# An antibody Fv against a bacterial DNA polymerase beta subunit

The target is the DNA polymerase beta subunit of *Thioalkalivibrio nitratireducens*, or possibly one domain of it. The site spans a helix, a nearby strand and the surrounding loops.

Target sequence: MRNASTIDPHTRSALAAFEPLVRKRYGAHFAGMVLFGSRARGDHRPDSDADVAIFIDATDDPIREQMDIAEDAYQVFLDTGVLIQPWVFTGRPDAPCASPAEGLLNAVEEEGLLF

Starting Fv: VH: QVQLPESGPRLVKPSETLSLTCSVSGESINNPLDVWTWIRQHPGKGLEWIGNILVNGLKSYSPSLKTRLTISIDTSKNQFYLRLNSATAADTAVYYCARMIPVRGPGGHLLLAIDVWGQGTTVTVSS VL: DIVMTQSPLSLPVTPGEPASISCRSSQSLEYRGRFYTVDWYLQKPGQSPQLLIYLLSKRASGVPDRFSGSGSGTYFTLKISRVEAEDVGVYYCMQTVHYPDTFGQGTKVEIK

A model of the two together, with the target as the first chain:
């Protein structure tokens, strides 16, 4: 997992707006956030989504929480022009739980940037 | 244009596993906010929600079926699946796969609505 | 679980007349202190259900303006201002505010 210092300023601004919203929403259940995809690789277009993996403990209503974080991501888009695409997983970034979205988890491991 | 054909055995013996596949065509299953859904309709009765899955593996199950139910998704095949263990005659129904999408309510809040239904497949659980 | 109770269960109608279907929930369908919501689906004979009304009162694409939804608290109504022969089928209300999602038992609308 690489450090956030290689993220372009525009993407960094959007992530800086987003991270506090996620931390407030999940509190102690928050286990980490990882940027992946084209904005982590640096080959994005200006209108590319910012793919963000969000790692949490188990929740009682995980689909509702995914919808709630998508609301936060849209507000960040209105403020910054970068649309964050959230992807919720359980576990930690360095020890994720098994998921049917294994291809996405492989992308997070290979190209992910902790921030 | 999105279509959701269901497939699988139409006759299941009691105690065996009911297994269905929903094949998604016309769009990719790989959208993080689309919710892939199973719903059933018992003979001469109404609709019952079975469960949901997101492409990231998050899922919700009906409490009445939870102990017997597995919903799974395979993005490489553009499909999602229903498994219901220990089938009984009470599981005889028409089974629908469906897509729920986020819809924006007042204040920007998101809820889910079913915008696409499959054609349905009848499964009979009988000796 | 939230129980959704529809009334009437059977509704014979005369074409050209209005029709009204009610749906009552066992708990308030107020989402986060902000708004009330219920969805309505129509299952025409021999067909899969289709979305009719979502977010309480919004018509789905292609749904004629003779259909309208309203309500608050625990009581919700679908109205058809002038019934047409193509409106026959079973109407379901659905709530997605409280886990787990639940449907009403259905209202069968048919021509007298």

All structures and binding effects here are computed predictions, and none is an experimental finding. Numbering runs sequentially along each chain. Binder residues are marked VH or VL, and unmarked residues belong to the target. Each mutant is made from the template, the best design so far.

## VH CDR1 and the strand

Problem: VH Asn30 only grazes the target's Trp87. What does VH p.Asn30Arg do?

Solution: The mutant is expected to bind about as well as the template, which stays. The arginine finds no steady partner, which probably explains why its length and charge make little difference.

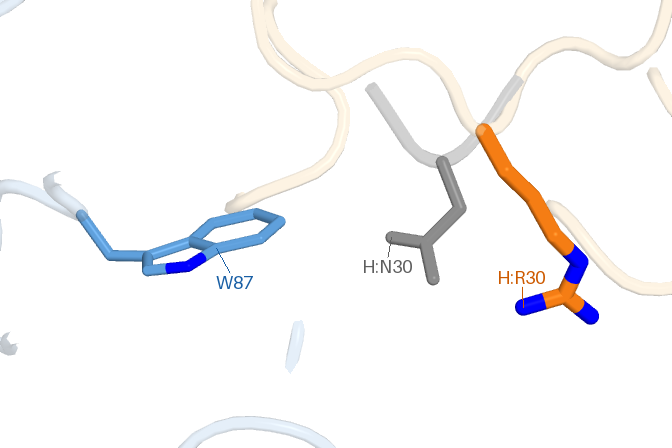
VH p.Asn30Arg is shown with Trp87, the old side chain in gray, the new one in orange and the target in blue. In every panel, a dashed line is a polar contact in that particular model; the text goes by what most predictions agree on, which may be fewer bonds.

## The helix and the acidic loop before it

Problem: VL Tyr31 lies against Arg64 and hydrogen-bonds to it, while VL Tyr99 just reaches Asp61. How does VL p.Tyr31Arg/p.Tyr99His fare?

Solution: This mutant is expected to be a stronger binder and becomes the template. VL Arg31 forms salt bridges with Asp68 and Glu71, despite the positive Arg64 nearby. VL His99 rests on Asp61 and hydrogen-bonds to it. Both changes look suited to an acidic surface, but this mutant cannot separate them.

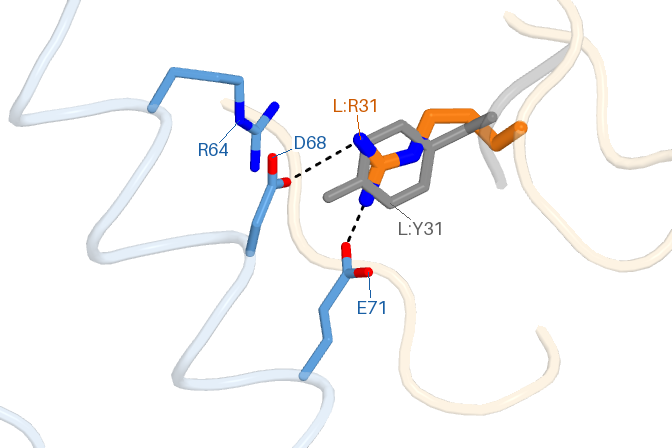
VL p.Tyr31Arg is shown with Arg64, Asp68 and Glu71, the old binder laid onto the new pose.

Problem: VL His99 now hydrogen-bonds to Asp61. What happens when VL p.His99Tyr restores the original residue?

Solution: We get what is expected to be a stronger binder again, and a new template. The tyrosine lies against both Asp60 and Asp61, so broader ring contact may be worth more than the hydrogen bond. Glu71 now pairs with VL Arg34 in place of VL Arg31. Only VL p.Tyr31Arg separates this design from the start, so it earns the credit for the net gain.

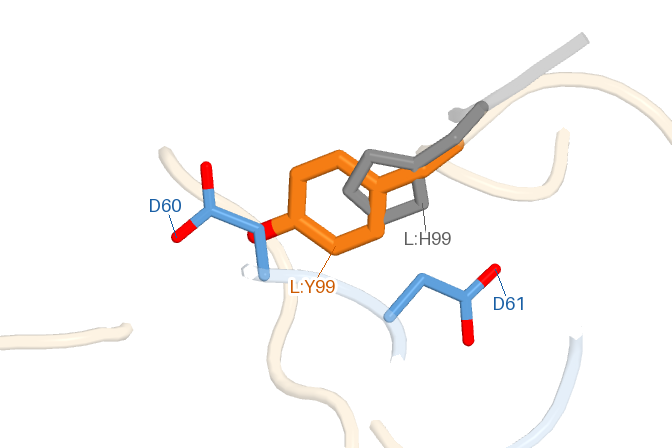
VL p.His99Tyr is shown with Asp60 and Asp61.

Problem: VH Leu54 touches Ile63, and VL Tyr99 covers Asp60 and Asp61. What should we expect from VH p.Leu54Val/VL p.Tyr99Arg?

Solution: The result is expected to be a much weaker binder, and the template stays. The valine still touches Ile63, and the arginine makes a salt bridge with Asp61. However, Asp60 loses both the tyrosine ring and its salt bridge with VH Lys66, and the VH Leu110 backbone loses its hydrogen bond to Arg64. These losses may outweigh the new charge pair, though neither mutation can be blamed alone.

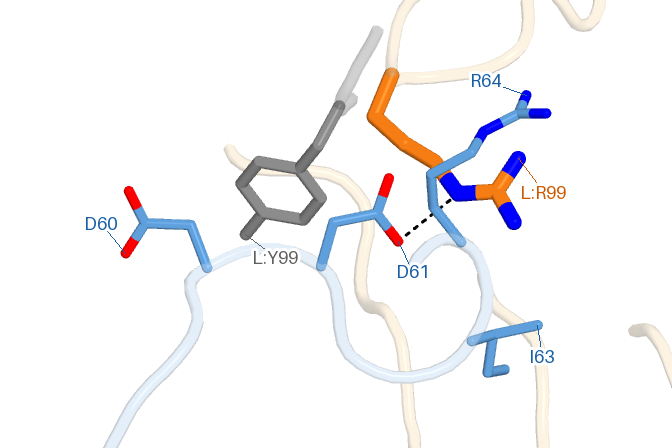
VL p.Tyr99Arg is shown with Asp60, Asp61, Ile63 and Arg64.

Problem: In the template, VL Arg31 forms salt bridges with Glu65 and Asp68 but presses against the like-charged Arg64. How does the neutral replacement VL p.Arg31Asn compare?

Solution: It is expected to be a far weaker binder and is dropped. The asparagine makes no lasting target contact, and the bridge from VL Arg34 to Glu71 also goes. Reaching the helix's acidic side chains apparently matters more than avoiding Arg64.

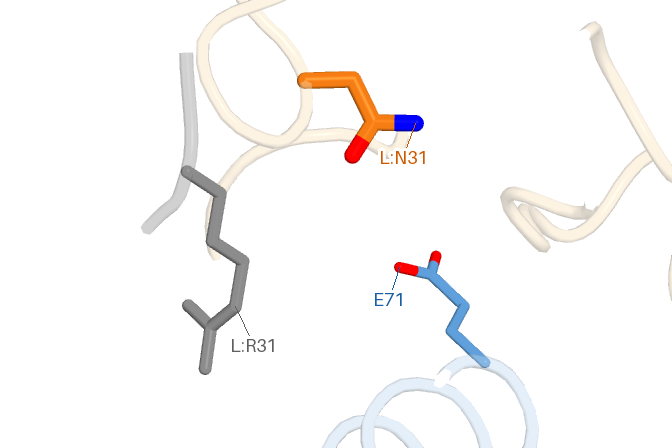
VL p.Arg31Asn is shown with Glu71, the old binder laid onto the new pose.

Problem: VL Arg31 pairs with Glu65 and Asp68, whereas VL Leu56 has no steady target contact. What about VL p.Arg31Tyr/p.Leu56Met?

Solution: The template stays, as this too is expected to be a much weaker binder. The tyrosine hydrogen-bonds to Arg64 but cannot replace the salt bridges, and the methionine finds no partner. Together with the earlier mutants, this suggests that VL position 31 needs positive charge as well as reach.

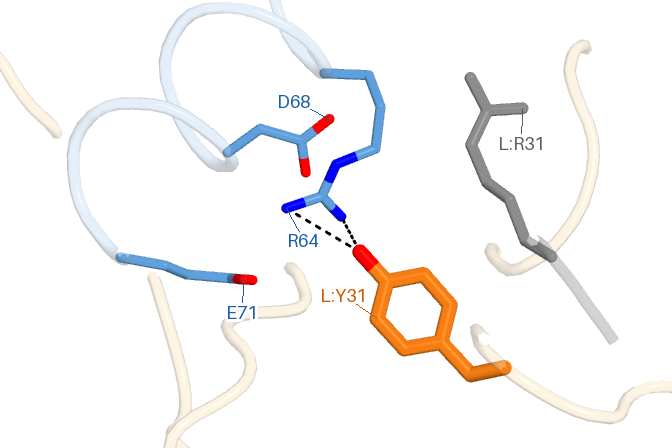
VL p.Arg31Tyr is shown with Arg64, Asp68 and Glu71, the old binder laid onto the new pose.

## VH CDR2 and the start of the helix

Problem: VH Asn52 makes only glancing contact with the hydrophobic Ile63. Which way does VH p.Asn52Val move the design?

Solution: The mutant is expected to be a weaker binder and is set aside. The valine does settle against Ile63, but VH Val35 loses its contact there, and VL Tyr36 loses a hydrogen bond to Glu71. The new packing seems to come at the expense of existing contacts.

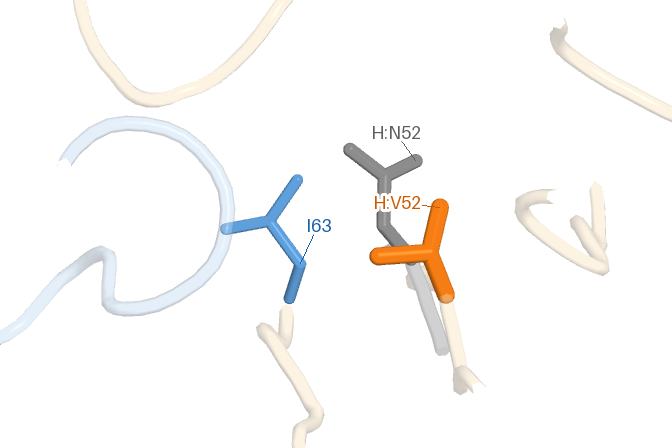
VH p.Asn52Val is shown with Ile63.

Problem: VH Leu54 rests on Ile63, and VH Lys59 brushes Asp60 and Pro62. What follows from VH p.Leu54Asn/p.Lys59Arg?

Solution: Both mutations are carried forward, because the mutant is expected to be a stronger binder. VH Asn54 only skims Ile63 and Gln66, and VH Arg59 touches Asp60 and Pro62 as lightly as the lysine does. The contacts do not explain the gain, and we cannot assign it to either mutation.

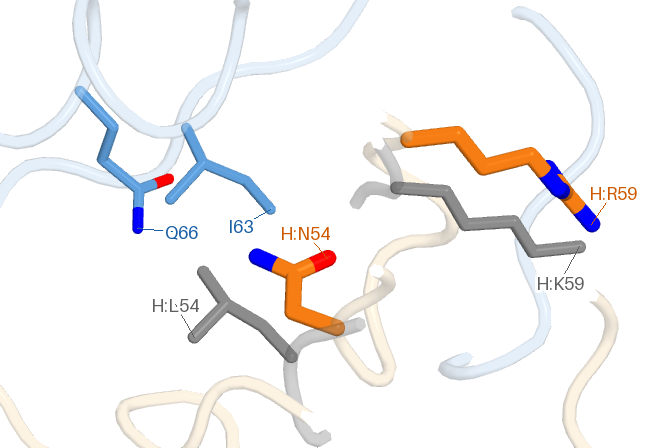
VH p.Leu54Asn/p.Lys59Arg is shown with Ile63 and Gln66.

## The strand and the edges of the site

Problem: VH Asn31 has no steady partner, and its neighbour VH Pro32 sits against Trp87. How does VH p.Asn31Lys/p.Pro32Asn fare?

Solution: This is expected to be a weaker binder, so the template is unchanged. The lysine stays clear of the target. VH Asn32 touches Gln85 and Trp87 and hydrogen-bonds to Gln66, Gln85 and the Pro86 backbone. Across the interface, however, VL Arg31 loses its bridge to Glu65 and its packing on the helix, which may cost more than the local bonds return.

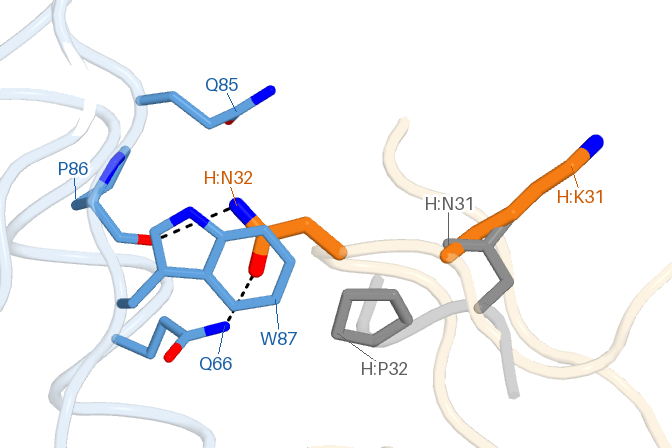
VH p.Asn31Lys/p.Pro32Asn is shown with Gln66, Gln85, Pro86 and Trp87.

Problem: VH Pro32 meets Trp87, while VH Asn54 lightly touches Ile63 and Gln66. What does VH p.Pro32Asn/p.Asn54Gly give?

Solution: It gives what is expected to be a far weaker binder, and it is not kept. VH Asn32 retains contact with Trp87, the glycine hardly reaches Ile63, and VL Arg31 again loses Glu65. Removing a proline and adding a glycine could loosen both loops, but their separate effects are not visible here.

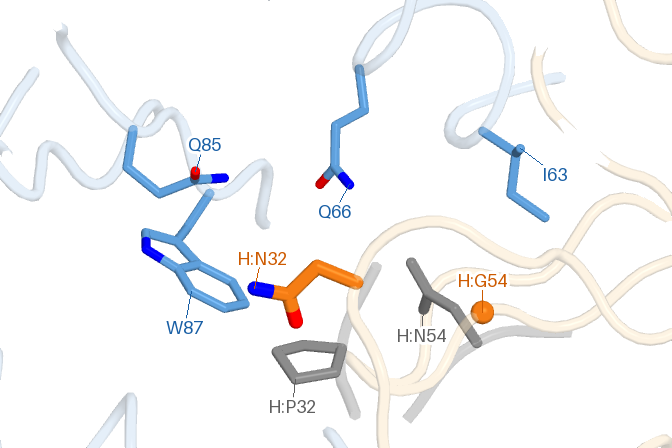
VH p.Pro32Asn/p.Asn54Gly is shown with Ile63, Gln66, Gln85 and Trp87.

Problem: VH Leu33 lies against Trp87, and VH Ser60 hydrogen-bonds to Asp61. What is the effect of VH p.Leu33Tyr/p.Ser60Glu?

Solution: We keep the template, since the mutant is expected to be a much weaker binder. The tyrosine trades Trp87 for contact and a hydrogen bond with Gln85. The glutamate bridges to Arg64 and hydrogen-bonds to the backbone of Ile63 and Arg64. Meanwhile, VH Arg104 leaves Tyr74, and VH Leu110 loses its backbone bond to Arg64. These losses, or placing an acid beside Asp61, may be responsible.

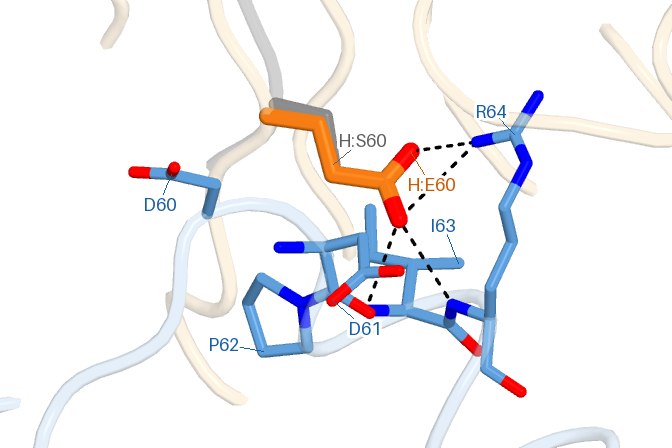
VH p.Ser60Glu is shown with Asp60, Asp61, Pro62, Ile63 and Arg64.

Problem: The ring of VH Pro32 rests on Trp87. What does VH p.Pro32Asn do by itself?

Solution: The single mutant is expected to be a far weaker binder and is discarded. The asparagine keeps Trp87 and hydrogen-bonds to Gln85, but VH Leu58 loses Ile63 and VL Arg31 loses Glu65. Proline restricts the backbone, so it may hold a loop shape that suits the wider interface. The milder loss with VH p.Asn31Lys alongside hints at partial compensation, though the lysine makes no contact to explain it.

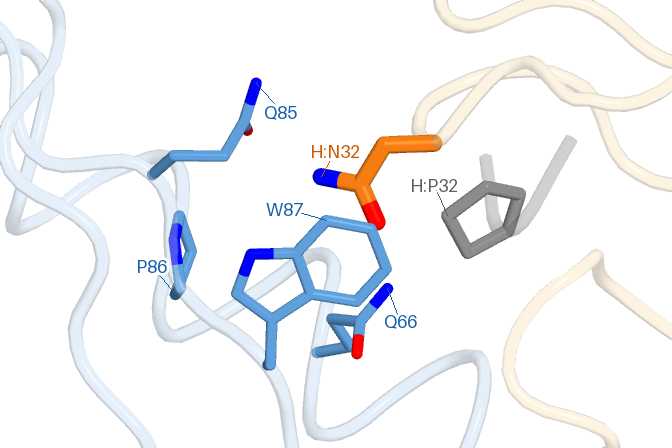
VH p.Pro32Asn is shown with Gln66, Gln85, Pro86 and Trp87.

Problem: VH Pro32 touches Trp87, and VH Leu58 nestles among Pro62, Ile63 and Val88. How does VH p.Pro32Asn/p.Leu58Ile compare?

Solution: Next to the template, which stays, it is expected to be a much weaker binder. The asparagine only grazes Gln85, and the isoleucine keeps Pro62 and Ile63 but misses Val88. Leucine's shape may span this patch better, but VH p.Pro32Asn alone already produces a large predicted loss.

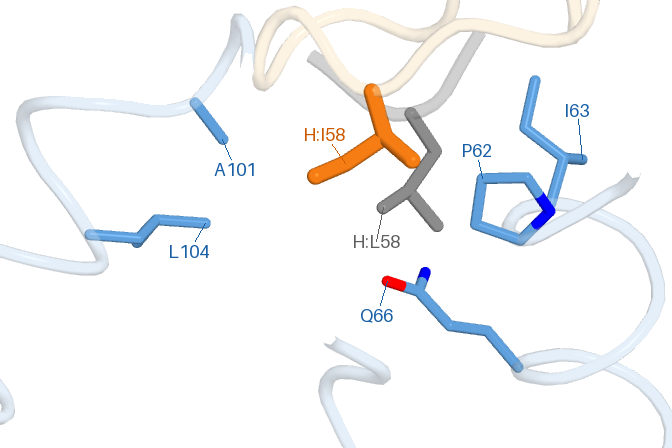
VH p.Leu58Ile is shown with Pro62, Ile63, Gln66, Ala101 and Leu104, the old binder laid onto the new pose.

Problem: VH Ser60 hydrogen-bonds to Asp61, and VL Arg32 lies against the like-charged Arg25. What comes of VH p.Ser60Gly/VL p.Arg32Lys?

Solution: This mutant is expected to be a far weaker binder and is not adopted. The glycine loses Asp61, while the lysine keeps its charge near Arg25 without packing against it. Each mutation removes a contact, and either could contribute.

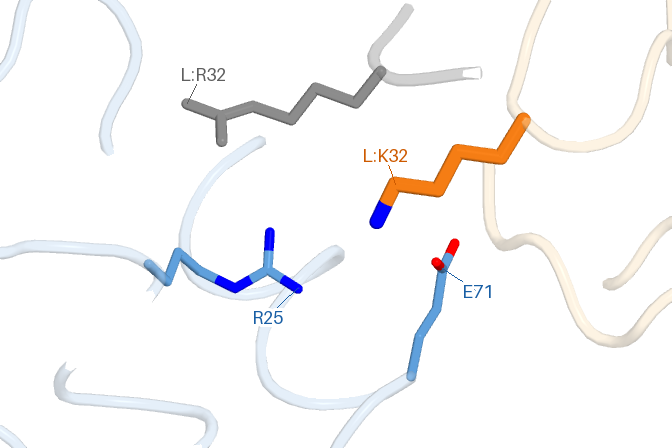
VL p.Arg32Lys is shown with Arg25 and Glu71, the old binder laid onto the new pose.

## The whole interface

The best design carries VL p.Tyr31Arg and VH p.Leu54Asn/p.Lys59Arg. It is expected to be a much stronger binder than the start, although its interface is predicted with only moderate confidence.

Final Fv: VH: QVQLPESGPRLVKPSETLSLTCSVSGESINNPLDVWTWIRQHPGKGLEWIGNINVNGLRSYSPSLKTRLTISIDTSKNQFYLRLNSATAADTAVYYCARMIPVRGPGGHLLLAIDVWGQGTTVTVSS VL: DIVMTQSPLSLPVTPGEPASISCRSSQSLERRGRFYTVDWYLQKPGQSPQLLIYLLSKRASGVPDRFSGSGSGTYFTLKISRVEAEDVGVYYCMQTVHYPDTFGQGTKVEIK

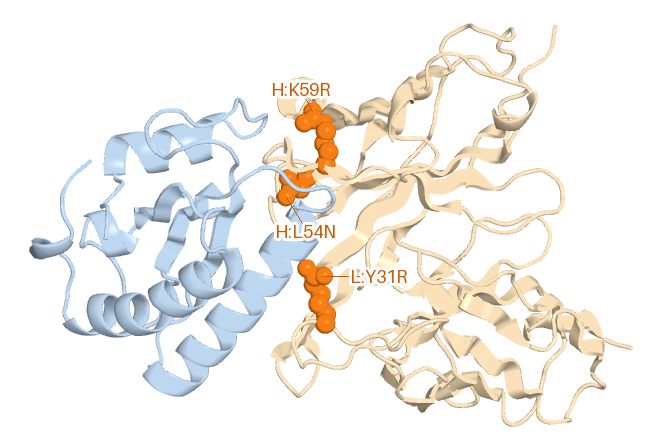
The final complex is shown with the target in pale blue, the binder in pale orange and the side chains that differ from the start as orange spheres.

What does this target want from a binder? Along the helix, the predictions favor a long, positive side chain at VL 31, where arginine reaches Glu65 and Asp68. VL Arg34 and VL Tyr36 engage Glu71, and VH Leu110 and VH Leu112 cover Met67, though these positions are untested. At the acidic loop, they favor tyrosine at VL 99 and, less certainly, a small hydrogen-bonding serine at VH 60.

Near the strand, they favor proline at VH 32 against Trp87, with leucines retained at VH 33 and VH 58. VH Asn54 and VH Arg59 are favored as a pair. The predictions argue against neutral asparagine or tyrosine at VL 31, asparagine at VH 32 and valine at VH 52, and more generally against gaining a local contact while giving up established ones elsewhere.